User: The target is a T9SS type A sorting domain-containing protein from Bacteroidota.

Target sequence: MKRFLLIISFILLTALTSKGQSNREPSPDAVQRIMKFYPNPATTFIKAEFQKNFNAGYTLQIINFIGKQVYEAKNVNSSTTLDLSSYNRGVYIYQLKDPSGKVIESGKFQVSK

Starting nanobody, numbered sequentially: QVQLVESGGGSVQAGGSLRLSCAASGYTISKYPVAWFRQAPGKGDERVAVIRPGGSYTNYADSVKGRFTISQDNAKNTVYLQMNSLKPEDTALYYCASKHEDEGDDGDVNWGQGTQVTVSS

Here is the predicted structure of the unmutated complex.
């Protein structure tokens, strides 16, 4: 068990150092996530897709940099394509909430235009 | 030339306090929104707090509301995060982000490199 943690840490460090040459956020963690947002950066659309633990009772909320809500889906689908044509370029934060309203995962994506 | 440098991280026992600083150079940080983010293993990035110019608007993640306070010192070109009643769950790399162009609430941001906070039980 302890040996696996050391190996994972080493791999994560080397992977992060090999990717850093373009417009990107601070170091993404290689931890398995509930949702994947792609492409990132995005231009005209972004797909929000469950990788595990899908539950239609979850709420997906997207806020802009200052915390203004720009999207909300109660009773989520396992995959959703968001039209970004009306979004300004910048950094957006997604929040996945359980039925009690507790944030169970958050992350960020960038809109480039 | 635009740069953000975080400081004030460290190790503290649960229930303790720390104050983080985000010092800006190359522009006037108080003219733009500033946010604190944190990244913990297994949780992805979380926006912890944000402050608008003039300090008239602040917003906090539910996980820190009532315990953390974002503030600014315009004379020092610095934004602070006061963190009280710290919990082991607050252990993360804390980093700040600031806009430096007037594109309203959106637009590109400058990122700091981060300061580690470790809270032991």

All structures and all gains or losses discussed here are computational estimates, not measurements.

Is predicted binding worse or better with A35->G?

Model: Worse. Binder A35, in CDR1, packs against target F65, whereas glycine only grazes it, probably because the methyl group is gone. Binder R47 also loses its hydrogen bonds to the backbone of target F65 and I66. The parent sequence stays.

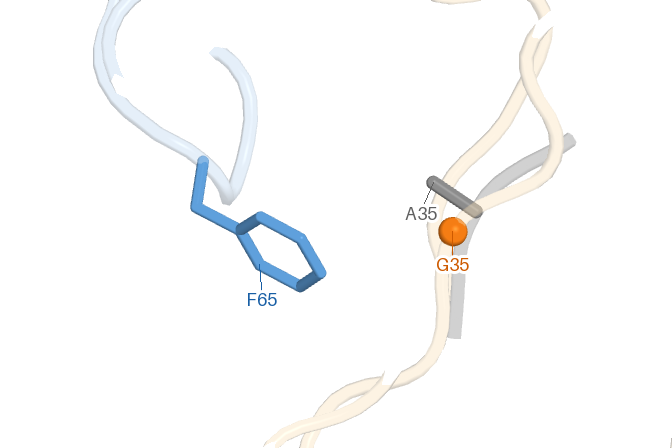
A35->G beside target F65, with the old side chain gray, the new one orange and the target blue. Each close-up shows one of several predicted models, with close polar atoms joined by dashes; a bond that most other predictions lack is treated as absent in the text.

User: How do N59->V and D106->L together change binding?

Model: They are predicted to erode it severely. In CDR2, N59 brushes target I66, while D106 in CDR3 packs and hydrogen-bonds with target N88. Leucine's side chain cannot form that bond, but the variant has no reliable pose, so the cause is uncertain. Neither swap is kept.

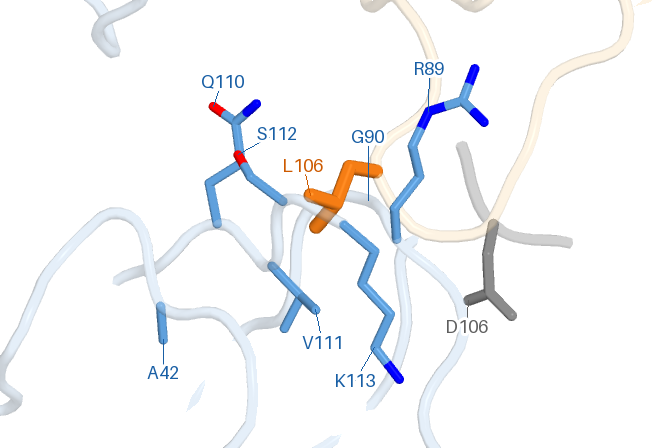
D106->L laid onto the earlier pose, near target R89, G90 and Q110 to K113.

User: Is P33->Q an upgrade over the parent sequence?

Model: Yes, a predicted upgrade, and it becomes the parent sequence. Both residues at this CDR1 position pack against target F65 and I66, so the contacts don't explain the gain. The pose shifts, and flexible glutamine may settle more easily than rigid proline.

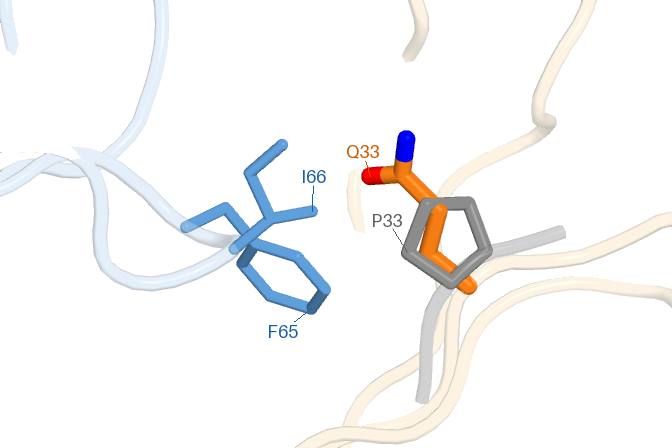
P33->Q beside target F65 and I66.

User: So if I introduce K99->Q and G107->A, does binding go down?

Model: No, it is predicted to go up, and both CDR3 swaps carry forward. K99 packs against target F65. Glutamine keeps that contact, reaches target G90 and hydrogen-bonds to the backbone of target V91. A107 rests against target R89, which glycine only skims. In the shifted pose, binder D45 gains a backbone bond to target S106. Either swap could be responsible.

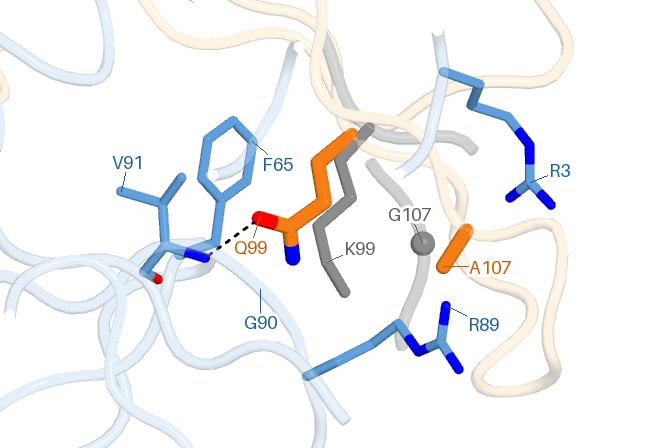
K99->Q and G107->A near target F65, R89, G90 and V91, with the old binder laid onto the new pose.

User: Do Y57->T and D108->K improve affinity?

Model: No, predicted affinity drops, so both are discarded. Y57 in CDR2 packs against target I66 and hydrogen-bonds to its backbone. Threonine does neither, presumably being too short. Binder position 108 has no lasting contact either way, though lysine's charge could still matter.

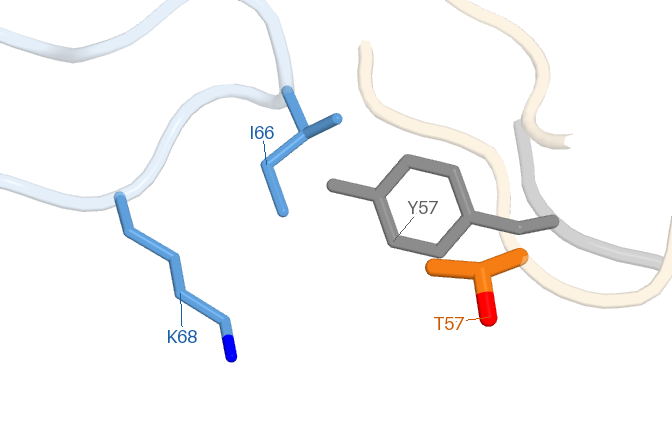
Y57->T near target I66 and K68.

User: Do V34->Q, Q99->H, G104->Q and D108->E make a better binder?

Model: No, a much worse one in the predictions, and the parent sequence stands. Histidine still packs against target F65 and G90, but its backbone partner is target R89 instead of V91. The other swapped positions keep their contacts or remain unengaged, while binder Y95 loses its packing on target K108. The redirected bond is one plausible cause.

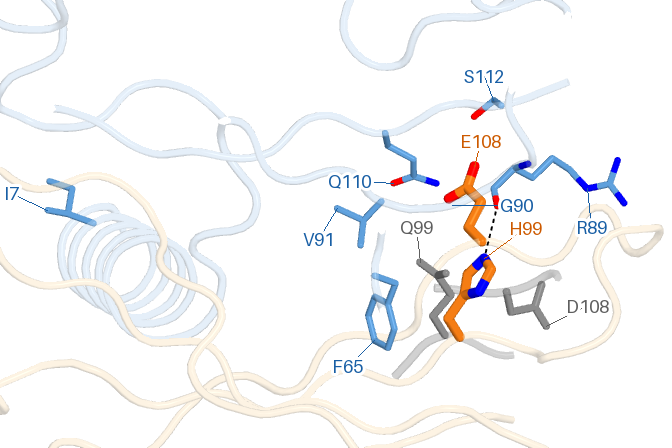
Q99->H and D108->E, with target residues including F65, R89, G90 and V91.

User: Is binding worse or better with R52->E and Q99->I?

Model: Far worse, as modelled, so neither stays. R52 in CDR2 lies against target I66, which the shorter, oppositely charged glutamate hardly reaches. Isoleucine preserves the packing on target F65 and G90, but its nonpolar side chain cannot bond to the V91 backbone. Both losses may contribute.

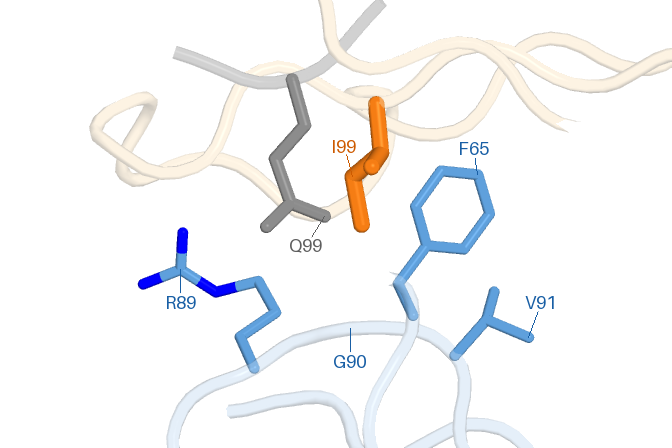
Q99->I beside target F65, R89, G90 and V91.

User: Explain how Q33->A, R52->K, H100->Y and A107->G affect binding.

Model: They erode predicted binding and are dropped. A33 retains target F65 but loses I66, and G107 only skims target R89 and G90. K52 still packs against I66, and binder position 100 stays unengaged. The smaller side chains may leave gaps, but no swap is isolated.

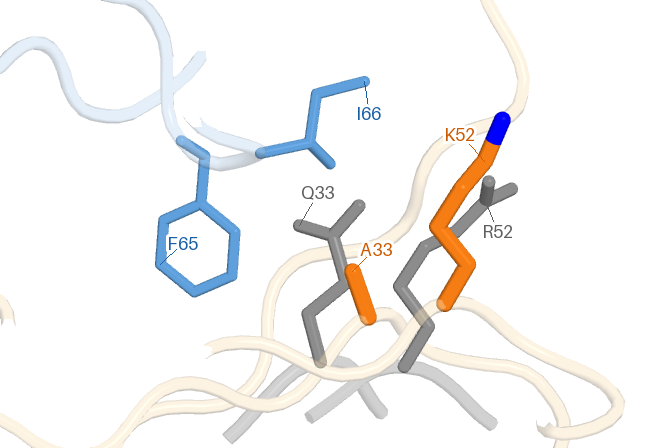
Q33->A and R52->K beside target F65 and I66.

User: Are Q33->L and D108->Q an upgrade?

Model: No, a predicted downgrade, so the parent sequence holds. Leucine packs against target F65 and I66 as glutamine does, and binder position 108 still makes no stable contact. The pose shifts, but the contacts offer no explanation.

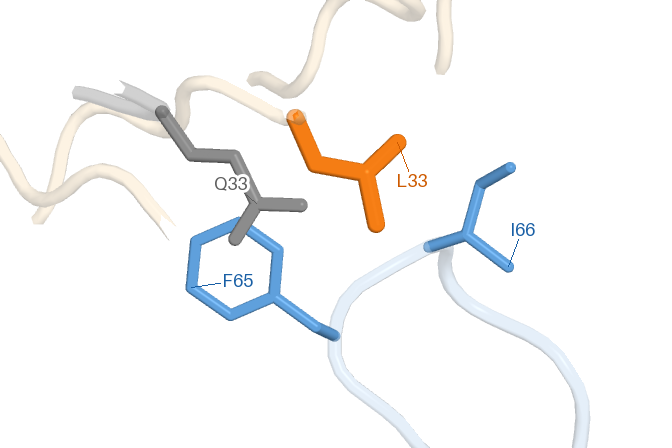
Q33->L beside target F65 and I66.

User: If I introduce V50->F, Y57->M, D105->I and A107->G, does binding go down?

Model: Yes, it is predicted to drop sharply, and none is kept. M57 loses both of tyrosine's contacts with target I66, I105 loses a backbone bond to target R89, and G107 barely meets R89. F50 in CDR2 touches target F65 and I66 as valine does, but its bulk may displace neighbours: binder F37, R47 and R52 all lose packing.

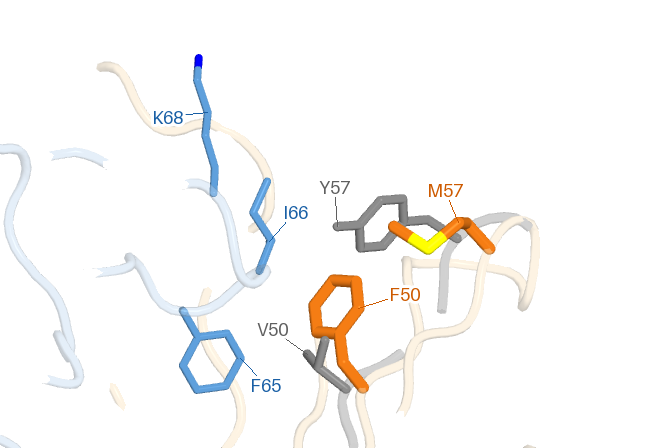
V50->F and Y57->M near target F65, I66 and K68.

User: Can you tell me whether D102->E and D108->L improve affinity?

Model: Yes, predicted affinity improves, and both enter the parent sequence. The longer E102 just reaches target R89, whose positive charge could suit it. Binder position 108 has no persistent contact before or after. The pose shifts, but these CDR3 contacts explain little of the gain.

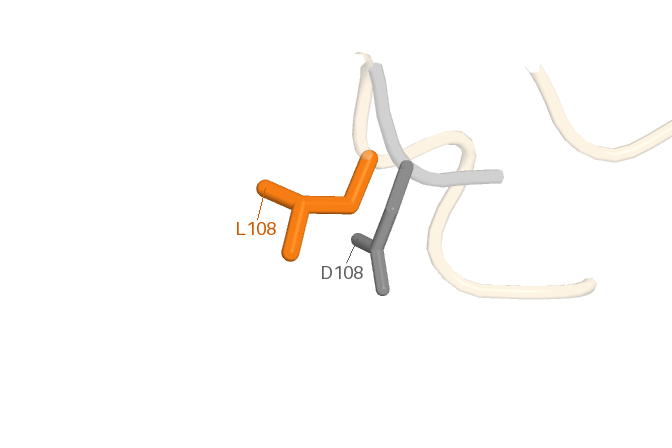
D108->L, with the old binder laid onto the new pose and no target residue close enough to draw.

User: Do Q99->R, E102->D, G104->S and V109->I make a better binder?

Model: No, the predictions give a far worse one, which is set aside. R99 keeps target F65 but loses G90, and bonds to the backbone of target R89 instead of V91. Binder positions 102 and 104 stop brushing R89, while I109 adds G90 to valine's packing on V91. Arginine may be too long for glutamine's niche, though the blame could be shared.

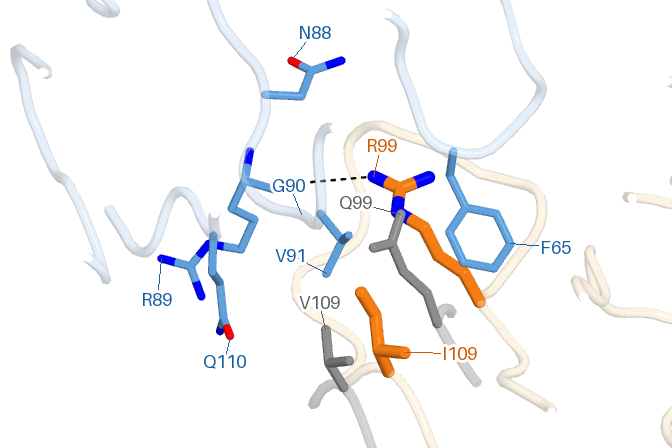
Q99->R and V109->I, with target residues including F65, R89, G90 and V91.

User: Is binding worse or better with N59->S and Q99->E?

Model: Much worse by prediction, leaving the parent sequence unchanged. S59 still grazes target I66 but no longer G67. E99 retains target F65 and the V91 backbone bond but loses G90, so that bond alone seems insufficient. A charge beside nonpolar F65 may be costly, although serine's effect isn't separated.

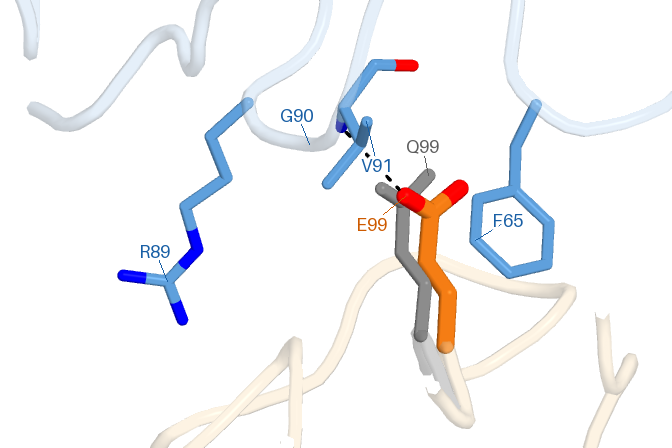
Q99->E beside target F65, R89, G90 and V91.

User: How do V34->I, E103->A, D105->Y and A107->G change binding?

Model: They boost predicted binding, giving a new parent sequence. E103 only brushes target R89, whereas alanine packs against target N88 and bonds to R89 through its own backbone, perhaps because a small side chain lets CDR3 approach. Y105 keeps aspartate's backbone bond to R89, and I34, like valine, grazes target F65. G107 gives up the packing on R89, so that contact appears dispensable here. No single swap can take the credit.

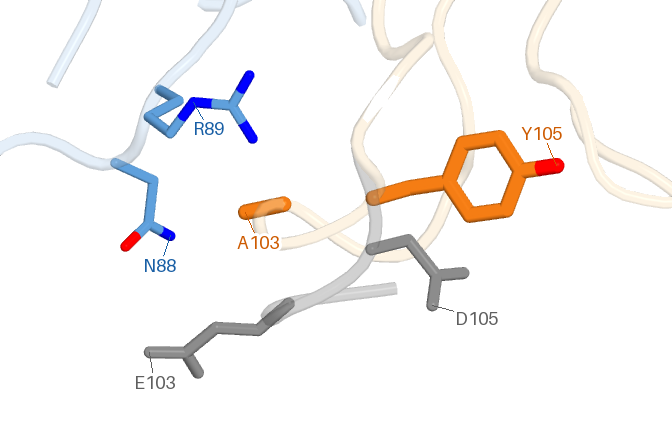
E103->A and D105->Y near target N88 and R89, with the old binder laid onto the new pose.

User: Are I34->R and Y105->F an upgrade?

Model: No, a computed downgrade, and neither is retained. R34 grazes target F65 as isoleucine does. F105 and binder A103 lose their backbone bonds to target R89, though binder G104 gains one. In the framework, K43 and Y95 lose bonds to target S106 and K108, respectively. Tyrosine's hydroxyl may help position the loop indirectly.

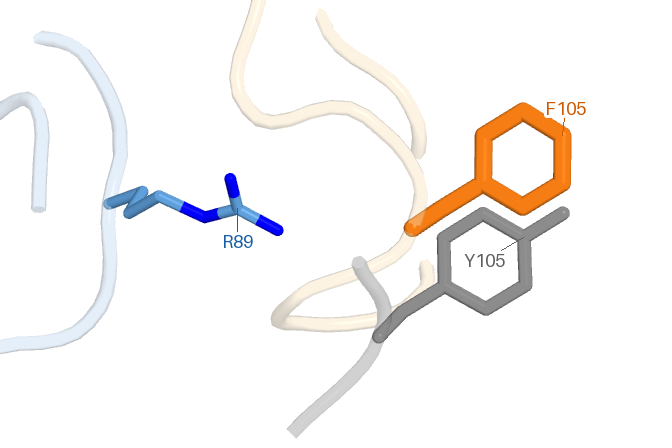
Y105->F near target R89.

User: So if I introduce R52->Q and Y105->F, does binding go down?

Model: Yes, predicted binding falls steeply, and the parent sequence remains. Q52 still packs against target I66. The backbone bonds to target R89 rearrange as in the previous variant, which implicates the shared Y105->F. Binder K43 again loses target S106, and binder F37 loses target I93. The larger drop hints that R52 matters too.

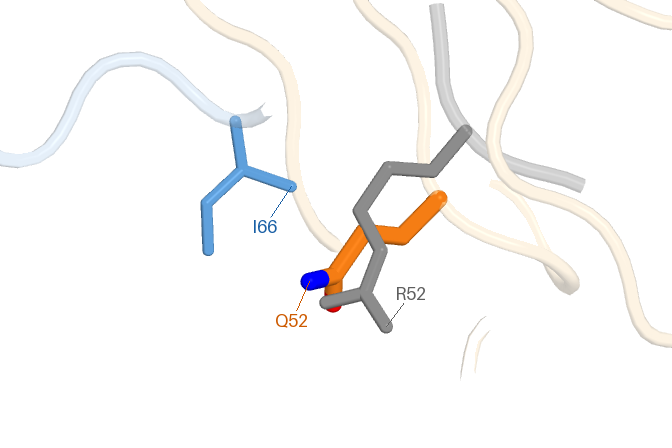
R52->Q beside target I66.

User: Which design is best overall, and what does this target want?

Model: The current parent sequence is best, predicted to bind far better than the start, with a confidently modelled interface. It carries P33->Q, V34->I, K99->Q, D102->E, E103->A, D105->Y and D108->L, with position 107 back to glycine.

Final sequence: QVQLVESGGGSVQAGGSLRLSCAASGYTISKYQIAWFRQAPGKGDERVAVIRPGGSYTNYADSVKGRFTISQDNAKNTVYLQMNSLKPEDTALYYCASQHEEAGYDGLVNWGQGTQVTVSS

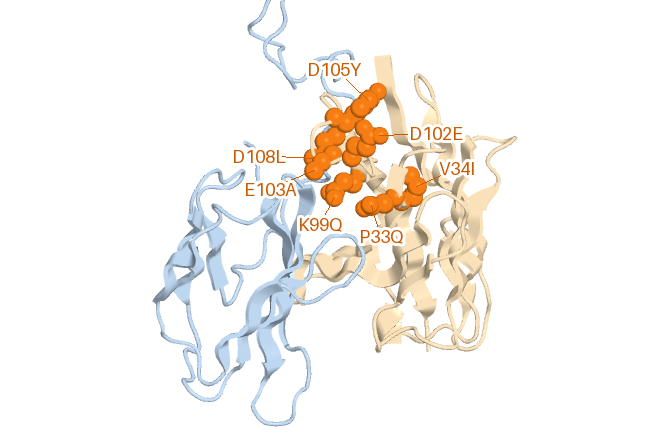
The final complex, with the target pale blue, the binder pale orange and side chains that differ from the start as orange spheres.

The predictions favor close packing around target F65 and I66, supplied by binder Q33, small A35 and A97, compact V50, long-chained R52 and aromatic Y57, which also bonds to the I66 backbone. At binder position 99 they favor neutral, polar glutamine, which touches target F65 and G90 and bonds to the V91 backbone. Along target N88 and R89, they favor a CDR3 with small A103 and Y105 making backbone bonds, and nonpolar L108, which packs against R89 in the final model.

The framework contributes too, though untested by swaps: aromatic F37, Y95 and W111 pack against target K108, acidic D45 forms salt bridges with target R33 and K108, and R47 bonds to the target F65 backbone.

The predictions argue against glycine at binder position 35. Less conclusively, because other swaps came along, they disfavor replacing Q33, R52, Y57 or Q99, enlarging V50, and putting phenylalanine at 105 or leucine at 106.